The binder covers a surface of the ribonuclease P protein component from Eubacteriales where β-strands bearing aromatic and aliphatic side chains meet helices rich in lysine and arginine. It is a nanobody, and it reaches this surface with its three complementarity-determining regions (CDRs) and part of its framework.

Target sequence: MSKVLTLKKRKNFRQVYKYGFFVSNRLLVLYFLKNKENKKGHFGFVVSKKVGKAVVRNRLRRLLKEVCRLNEAIFPKDYNIVILARKGAAKESYHSLKMCLLKLSKNAQEKGGFNVN

Starting binder: QVKLEESGGGSVQTGGSLRLTCAASGRTSGISAVGWFRQAPGKEREFVSGINWPSGNTGYADSVKGRFTISRDNAKNTVDLQMNSLKPEDTAIYYCAALWIEMGPDEEDNELYWGQGTQVTVSS

Predicted starting complex, target first:
Amino acid sequence: MSKVLTLKKRKNFRQVYKYGFFVSNRLLVLYFLKNKENKKGHFGFVVSKKVGKAVVRNRLRRLLKEVCRLNEAIFPKDYNIVILARKGAAKESYHSLKMCLLKLSKNAQEKGGFNVN
Amino acid sequence: QVKLEESGGGSVQTGGSLRLTCAASGRTSGISAVGWFRQAPGKEREFVSGINWPSGNTGYADSVKGRFTISRDNAKNTVDLQMNSLKPEDTAIYYCAALWIEMGPDEEDNELYWGQGTQVTVSS
């Protein structure tokens, strides 16, 4: 069974926003920060209010979590990662979101986006 | 709500230098991070360098480390990218992007703003 560790507290989201960096496309923003204590990284899922009403946003949040749960190996293990869904993601399928996340993670890792001073 | 204007692009020979500036205006208090990205013809847009707005932390793509320096001026709401030792491979349209995040007590929102881009051309 694959299990995604999630960020539980708003202070942990704020740490990613305060110190981290991002990559993006039209659907998603991937905000990332290396863990200070070399601990296994956690995922945060944020859906923009512009995506729609709460039912729509909660469905999209659950879908993104499921993509990450089933595909966690594509992300670096010692980073906290906040995935922000932009307006364009509202009607996207599991497969579309998976391909988007794969591409964003690959670009961040291969282009040195995770190598910060 | 946030507007970005890039400037400083142009043409130089290999080994030359350019300084790009991204000026932010509007509701800039919500900016979380600013990044420079670039896109060469026929290629996907790629991360070049970023600066975290609250902390001042900087990051660089491996291909530009040691040659490019990102900096900011909070008073002027500008972010600069000093590009030294330029190579033909650095030829691209350079875009400034600002990630704006509002963290409210009950909810948060986000918006990504892009500049129009500025051309950098490095000749042999």

All structures and binding outcomes here come from computation, not from measurement. Residues are numbered sequentially along each chain rather than by an antibody scheme. Each variant is compared with its parent, the best design so far, and its substitution is carried forward only where stated.

## N110→F

Binder N110, in CDR3, rests against target L84. Calculations indicate that N110→F strongly favors complex formation. The phenylalanine keeps that contact and also reaches target V46, S48, A85 and R86. Its ring probably fills a largely nonpolar site that the small amide covers poorly, outweighing the loss of nearby polar bonds from binder E107 and D109. This variant becomes the parent.

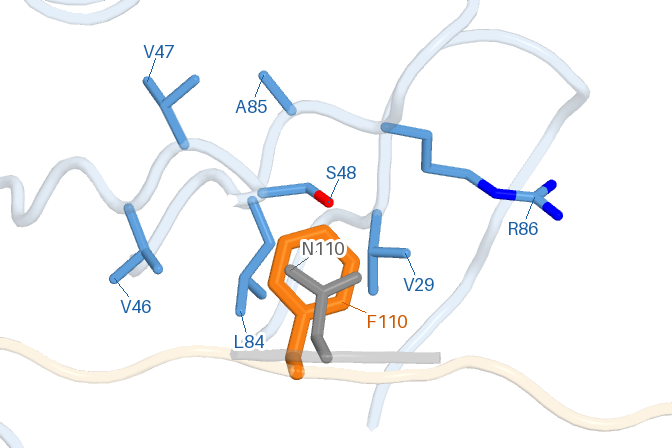
Binder N110→F, with the old side chain in gray, the new one in orange, and target residues including V46, L84 and R86 in blue. Dashes in these pictures mark polar contacts in a single prediction; the text goes by what most predictions agree on, which may be fewer bonds.

## P54→I

Binder P54, in CDR2, lies against target K18. With P54→I, the binder is expected to hold the target about as avidly as the parent does. Isoleucine meets the same lysine, so either nonpolar side chain seems adequate.

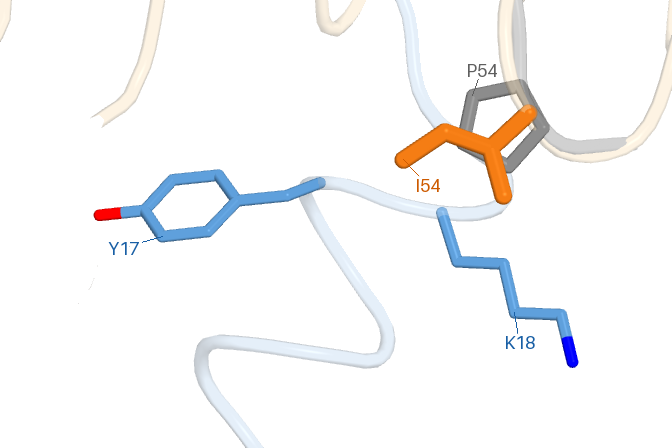
Binder P54→I beside target Y17 and K18.

## T58→I

Binder T58, also in CDR2, only grazes target F21. With T58→I, the modelled binder appears to bind about as tightly as before. Isoleucine brushes the target's tail, F114 through N117, probably burying too little surface to matter.

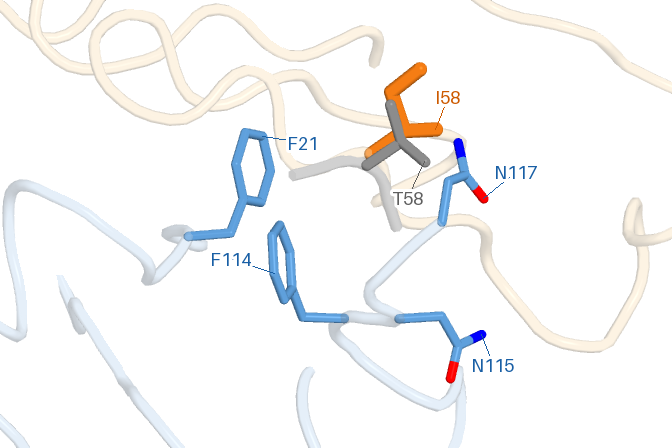
Binder T58→I with target F21, F114, N115 and N117.

## T58→S

T58→S removes a methyl group from the same binder threonine, at the edge of target F21. The substitution leaves predicted affinity essentially unchanged. Serine makes only glancing contact with target F21 and the tail, suggesting that the methyl contributes little.

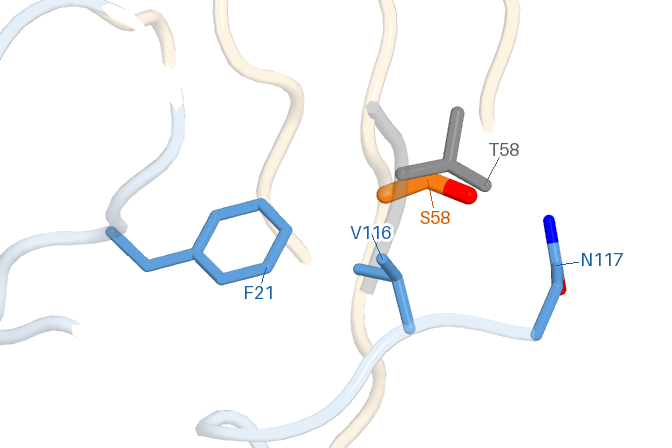
Binder T58→S with target F21, V116 and N117.

## S32→M

Binder S32, in CDR1, sits against target Y31 and hydrogen-bonds to it and to the backbone of target Y17. Predicted binding after S32→M is worse than the parent's. Methionine leans on Y17 but makes neither hydrogen bond, and nonpolar contact apparently cannot replace the hydroxyl.

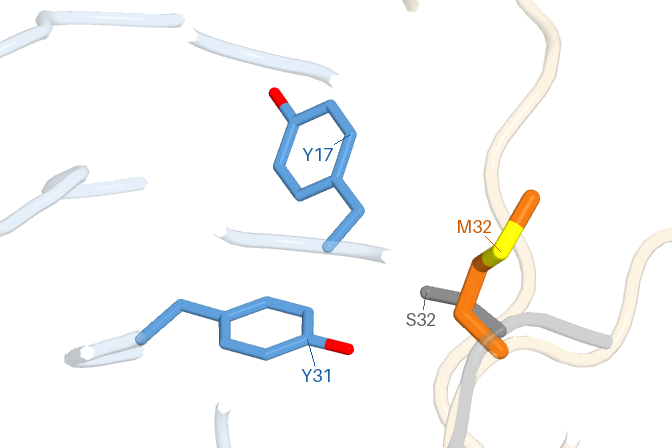
Binder S32→M beside target Y17 and Y31.

## L99→H

Binder L99, in CDR3, nestles against target F22, V29 and Y31. Calculations indicate that L99→H strongly disfavors complex formation. Histidine retains F22 and V29 but loses Y31. The binder also shifts, separating its F37 from target F22 and its S32 from the backbone of target Y17. A flat, polar imidazole is probably a poor match for this hydrophobic patch.

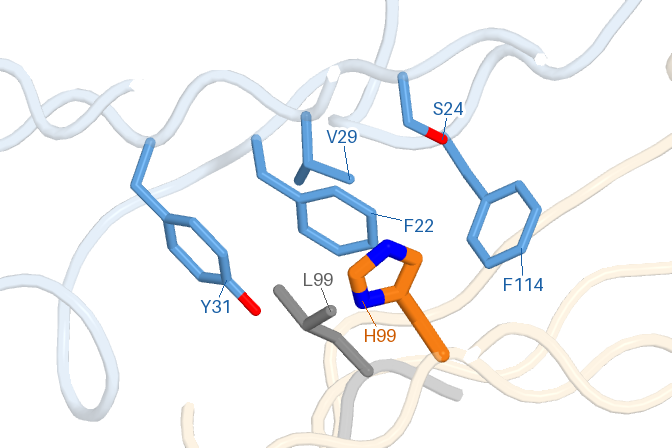
Binder L99→H among target residues including F22, V29 and Y31.

## P105→E

Binder P105, in CDR3, scarcely reaches target R10. The P105→E variant is expected to bind about as avidly as the parent. The new residue hydrogen-bonds to R10 through its own backbone, so the added carboxylate seems to go unused.

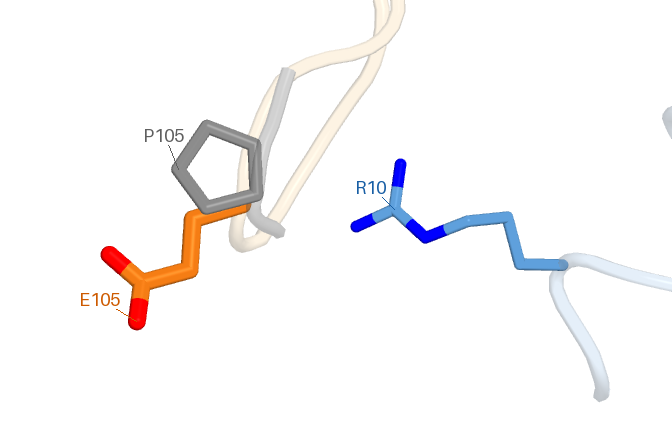
Binder P105→E near target R10.

## E108→D

Binder E108, in CDR3, forms a salt bridge with target R10 and lies against target F13, Y17 and V46. With E108→D, the modelled binder appears to bind more tightly. Aspartate gives up F13, keeps the other contacts and adds a hydrogen bond to Y17. The shorter side chain may position its carboxylate better to serve both arginine and tyrosine. This variant, which retains F110, becomes the parent.

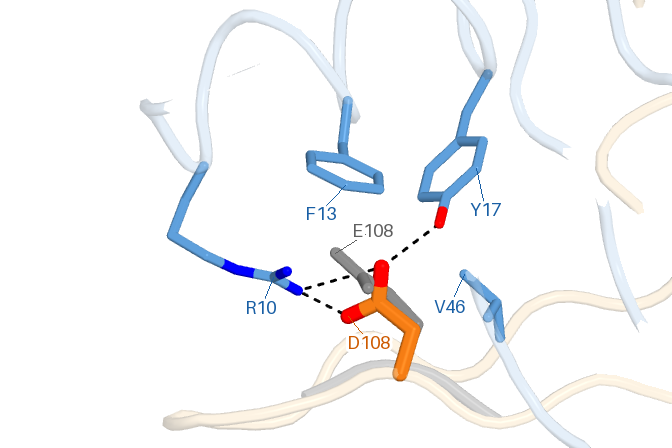
Binder E108→D with target R10, F13, Y17 and V46.

## N52→Y

Binder N52, in CDR2, hydrogen-bonds to target Y31 and to the target backbone at Y17, K18 and G20, while resting on K18 and Y19. N52→Y sharply lowers predicted affinity. In a displaced complex, tyrosine instead contacts target F21, F22 and F114 and bonds to the F22 backbone, while binder S32 loses its hydrogen bonds. The ring is probably too large for the polar niche that the amide occupies.

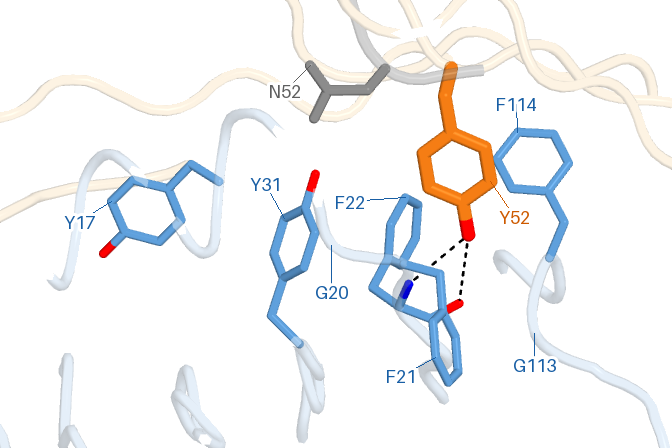
Binder N52→Y with target residues including Y17, G20, F21, F22 and F114.

## S32→A

S32→A removes the binder hydroxyl that bonds to target Y31 and the backbone of target Y17. Computed binding is worse than the parent's. Alanine still touches Y31 but forms neither bond. Since both a small and a large nonpolar residue fall short here, the missing hydroxyl is a likelier cause than size alone.

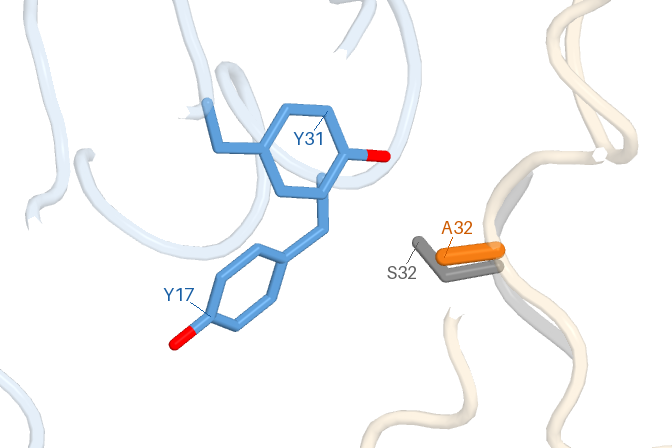
Binder S32→A beside target Y17 and Y31.

## G59→L

Binder G59, in CDR2, makes only faint contact with target F21, N115 and N117. Calculations indicate that G59→L is roughly neutral toward complex formation. Leucine settles against target F21, F32, G113 and N115, but binder N52 loses its bond to target Y31, and binder E111 its close fit against target K50. These gains and losses may cancel.

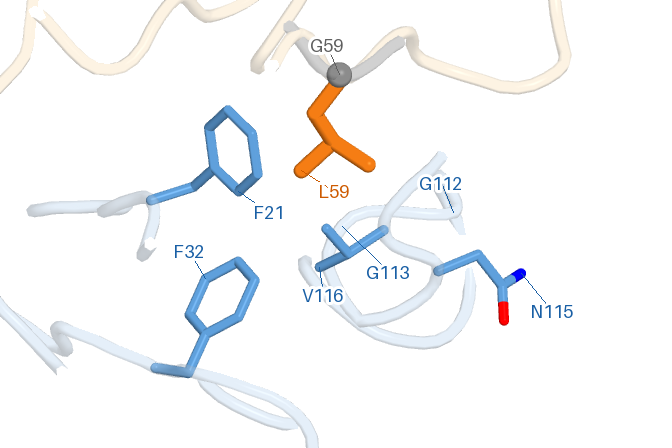
Binder G59→L with target residues including F21, F32, G113 and N115.

## S32→T

S32→T adds a methyl group to the binder serine that links target Y31 and the Y17 backbone. In the model, the variant appears to bind about as tightly as the parent. Threonine keeps the contact and hydrogen bond with Y31, though not the bond to Y17. Taken with methionine and alanine, this suggests that a hydroxyl reaching Y31 is the important feature.

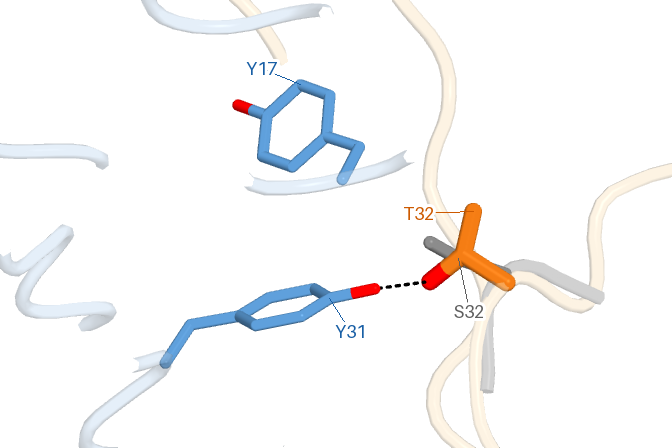
Binder S32→T beside target Y17 and Y31.

## D109→F

Binder D109, in CDR3, lies along target K49 and hydrogen-bonds to its backbone. With D109→F, the binder is expected to bind less avidly than the parent. Phenylalanine finds no lasting contact with the target, so a polar interaction is apparently surrendered for nothing.

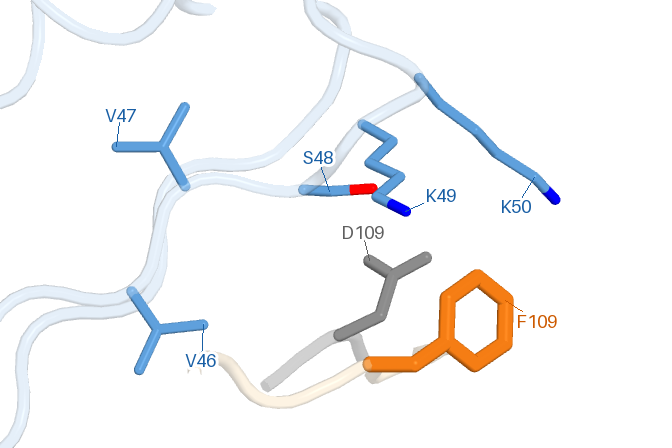
Binder D109→F with the target segment from V46 to K50.

## F110→D

Binder F110 covers target V46, S48, L84, A85 and R86. F110→D greatly lowers predicted affinity. The binder shifts, and aspartate, still touching L84, forms a salt bridge with R86, a hydrogen bond to S48 and another from its own backbone to target K50. These polar bonds seem unable to replace the buried ring, consistent with the weaker predicted binding of asparagine here.

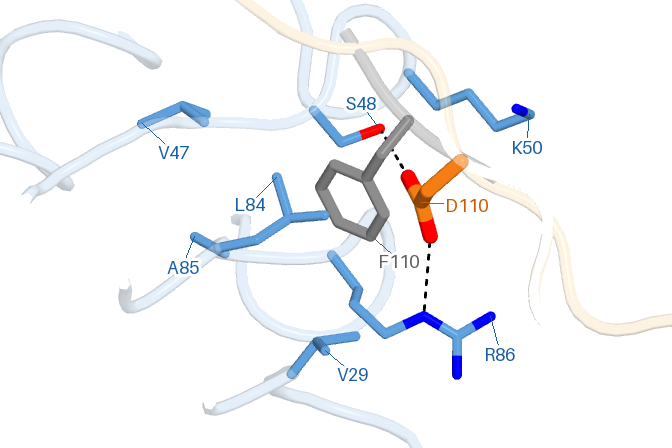
Binder F110→D with target residues including S48, K50, L84 and R86.

## T58→N

In the current parent, the backbone of binder T58 hydrogen-bonds to that of target N117. Predicted binding after T58→N is on par with the parent's. Asparagine loses that bond and merely skims target F21, while binder N57 gains a bond to the backbone of target Y19. As with isoleucine and serine, side-chain identity seems to matter little here.

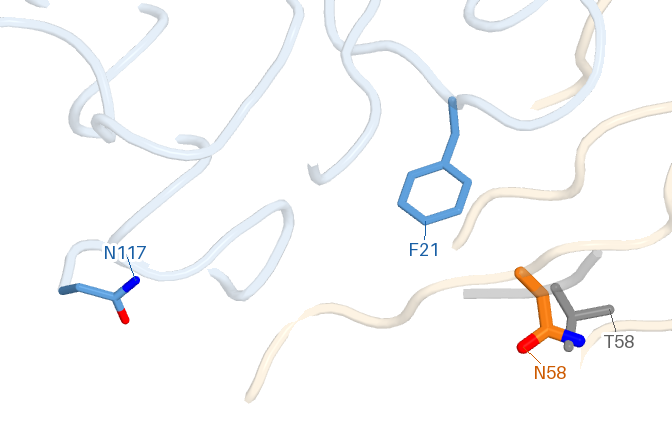
Binder T58→N with target F21 and N117.

## What the target asks of a binder

The best design carries N110→F/E108→D. It is predicted to bind far better than the starting binder, and its interface is modelled with confidence.

Final binder: QVKLEESGGGSVQTGGSLRLTCAASGRTSGISAVGWFRQAPGKEREFVSGINWPSGNTGYADSVKGRFTISRDNAKNTVDLQMNSLKPEDTAIYYCAALWIEMGPDEDDFELYWGQGTQVTVSS

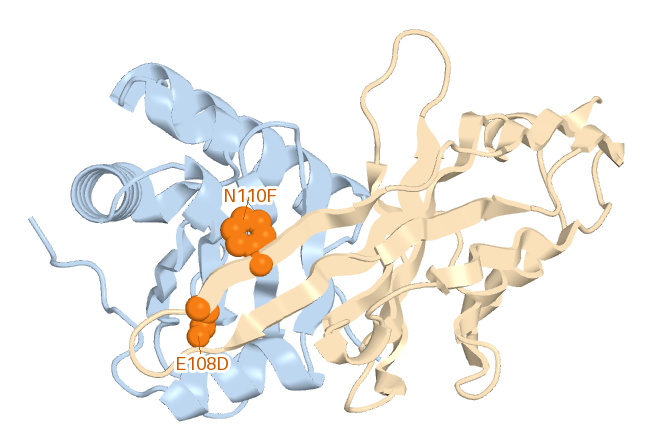
The whole final complex, with the target in pale blue, the binder in pale orange and the side chains from N110→F/E108→D as orange spheres.

The predictions favor hydrophobic side chains against the target's strands: phenylalanine at binder position 110, by target V46 and L84, and leucine at binder position 99, on target F22, V29 and Y31. They also favor compact polar groups around target Y17 and Y31, namely the amide of binder N52 and a serine or threonine hydroxyl at binder position 32. Toward the basic helices, aspartate is preferred at binder position 108, where it engages target R10 and Y17, and at binder position 109, where it meets target K49.

The same predictions argue against polar replacements at binder positions 99 and 110, bulky rings at 52 and 109, and loss of the hydroxyl at 32. Binder positions 54, 58, 59 and 105 tolerate the substitutions tried but gain nothing from them, even where new contacts form.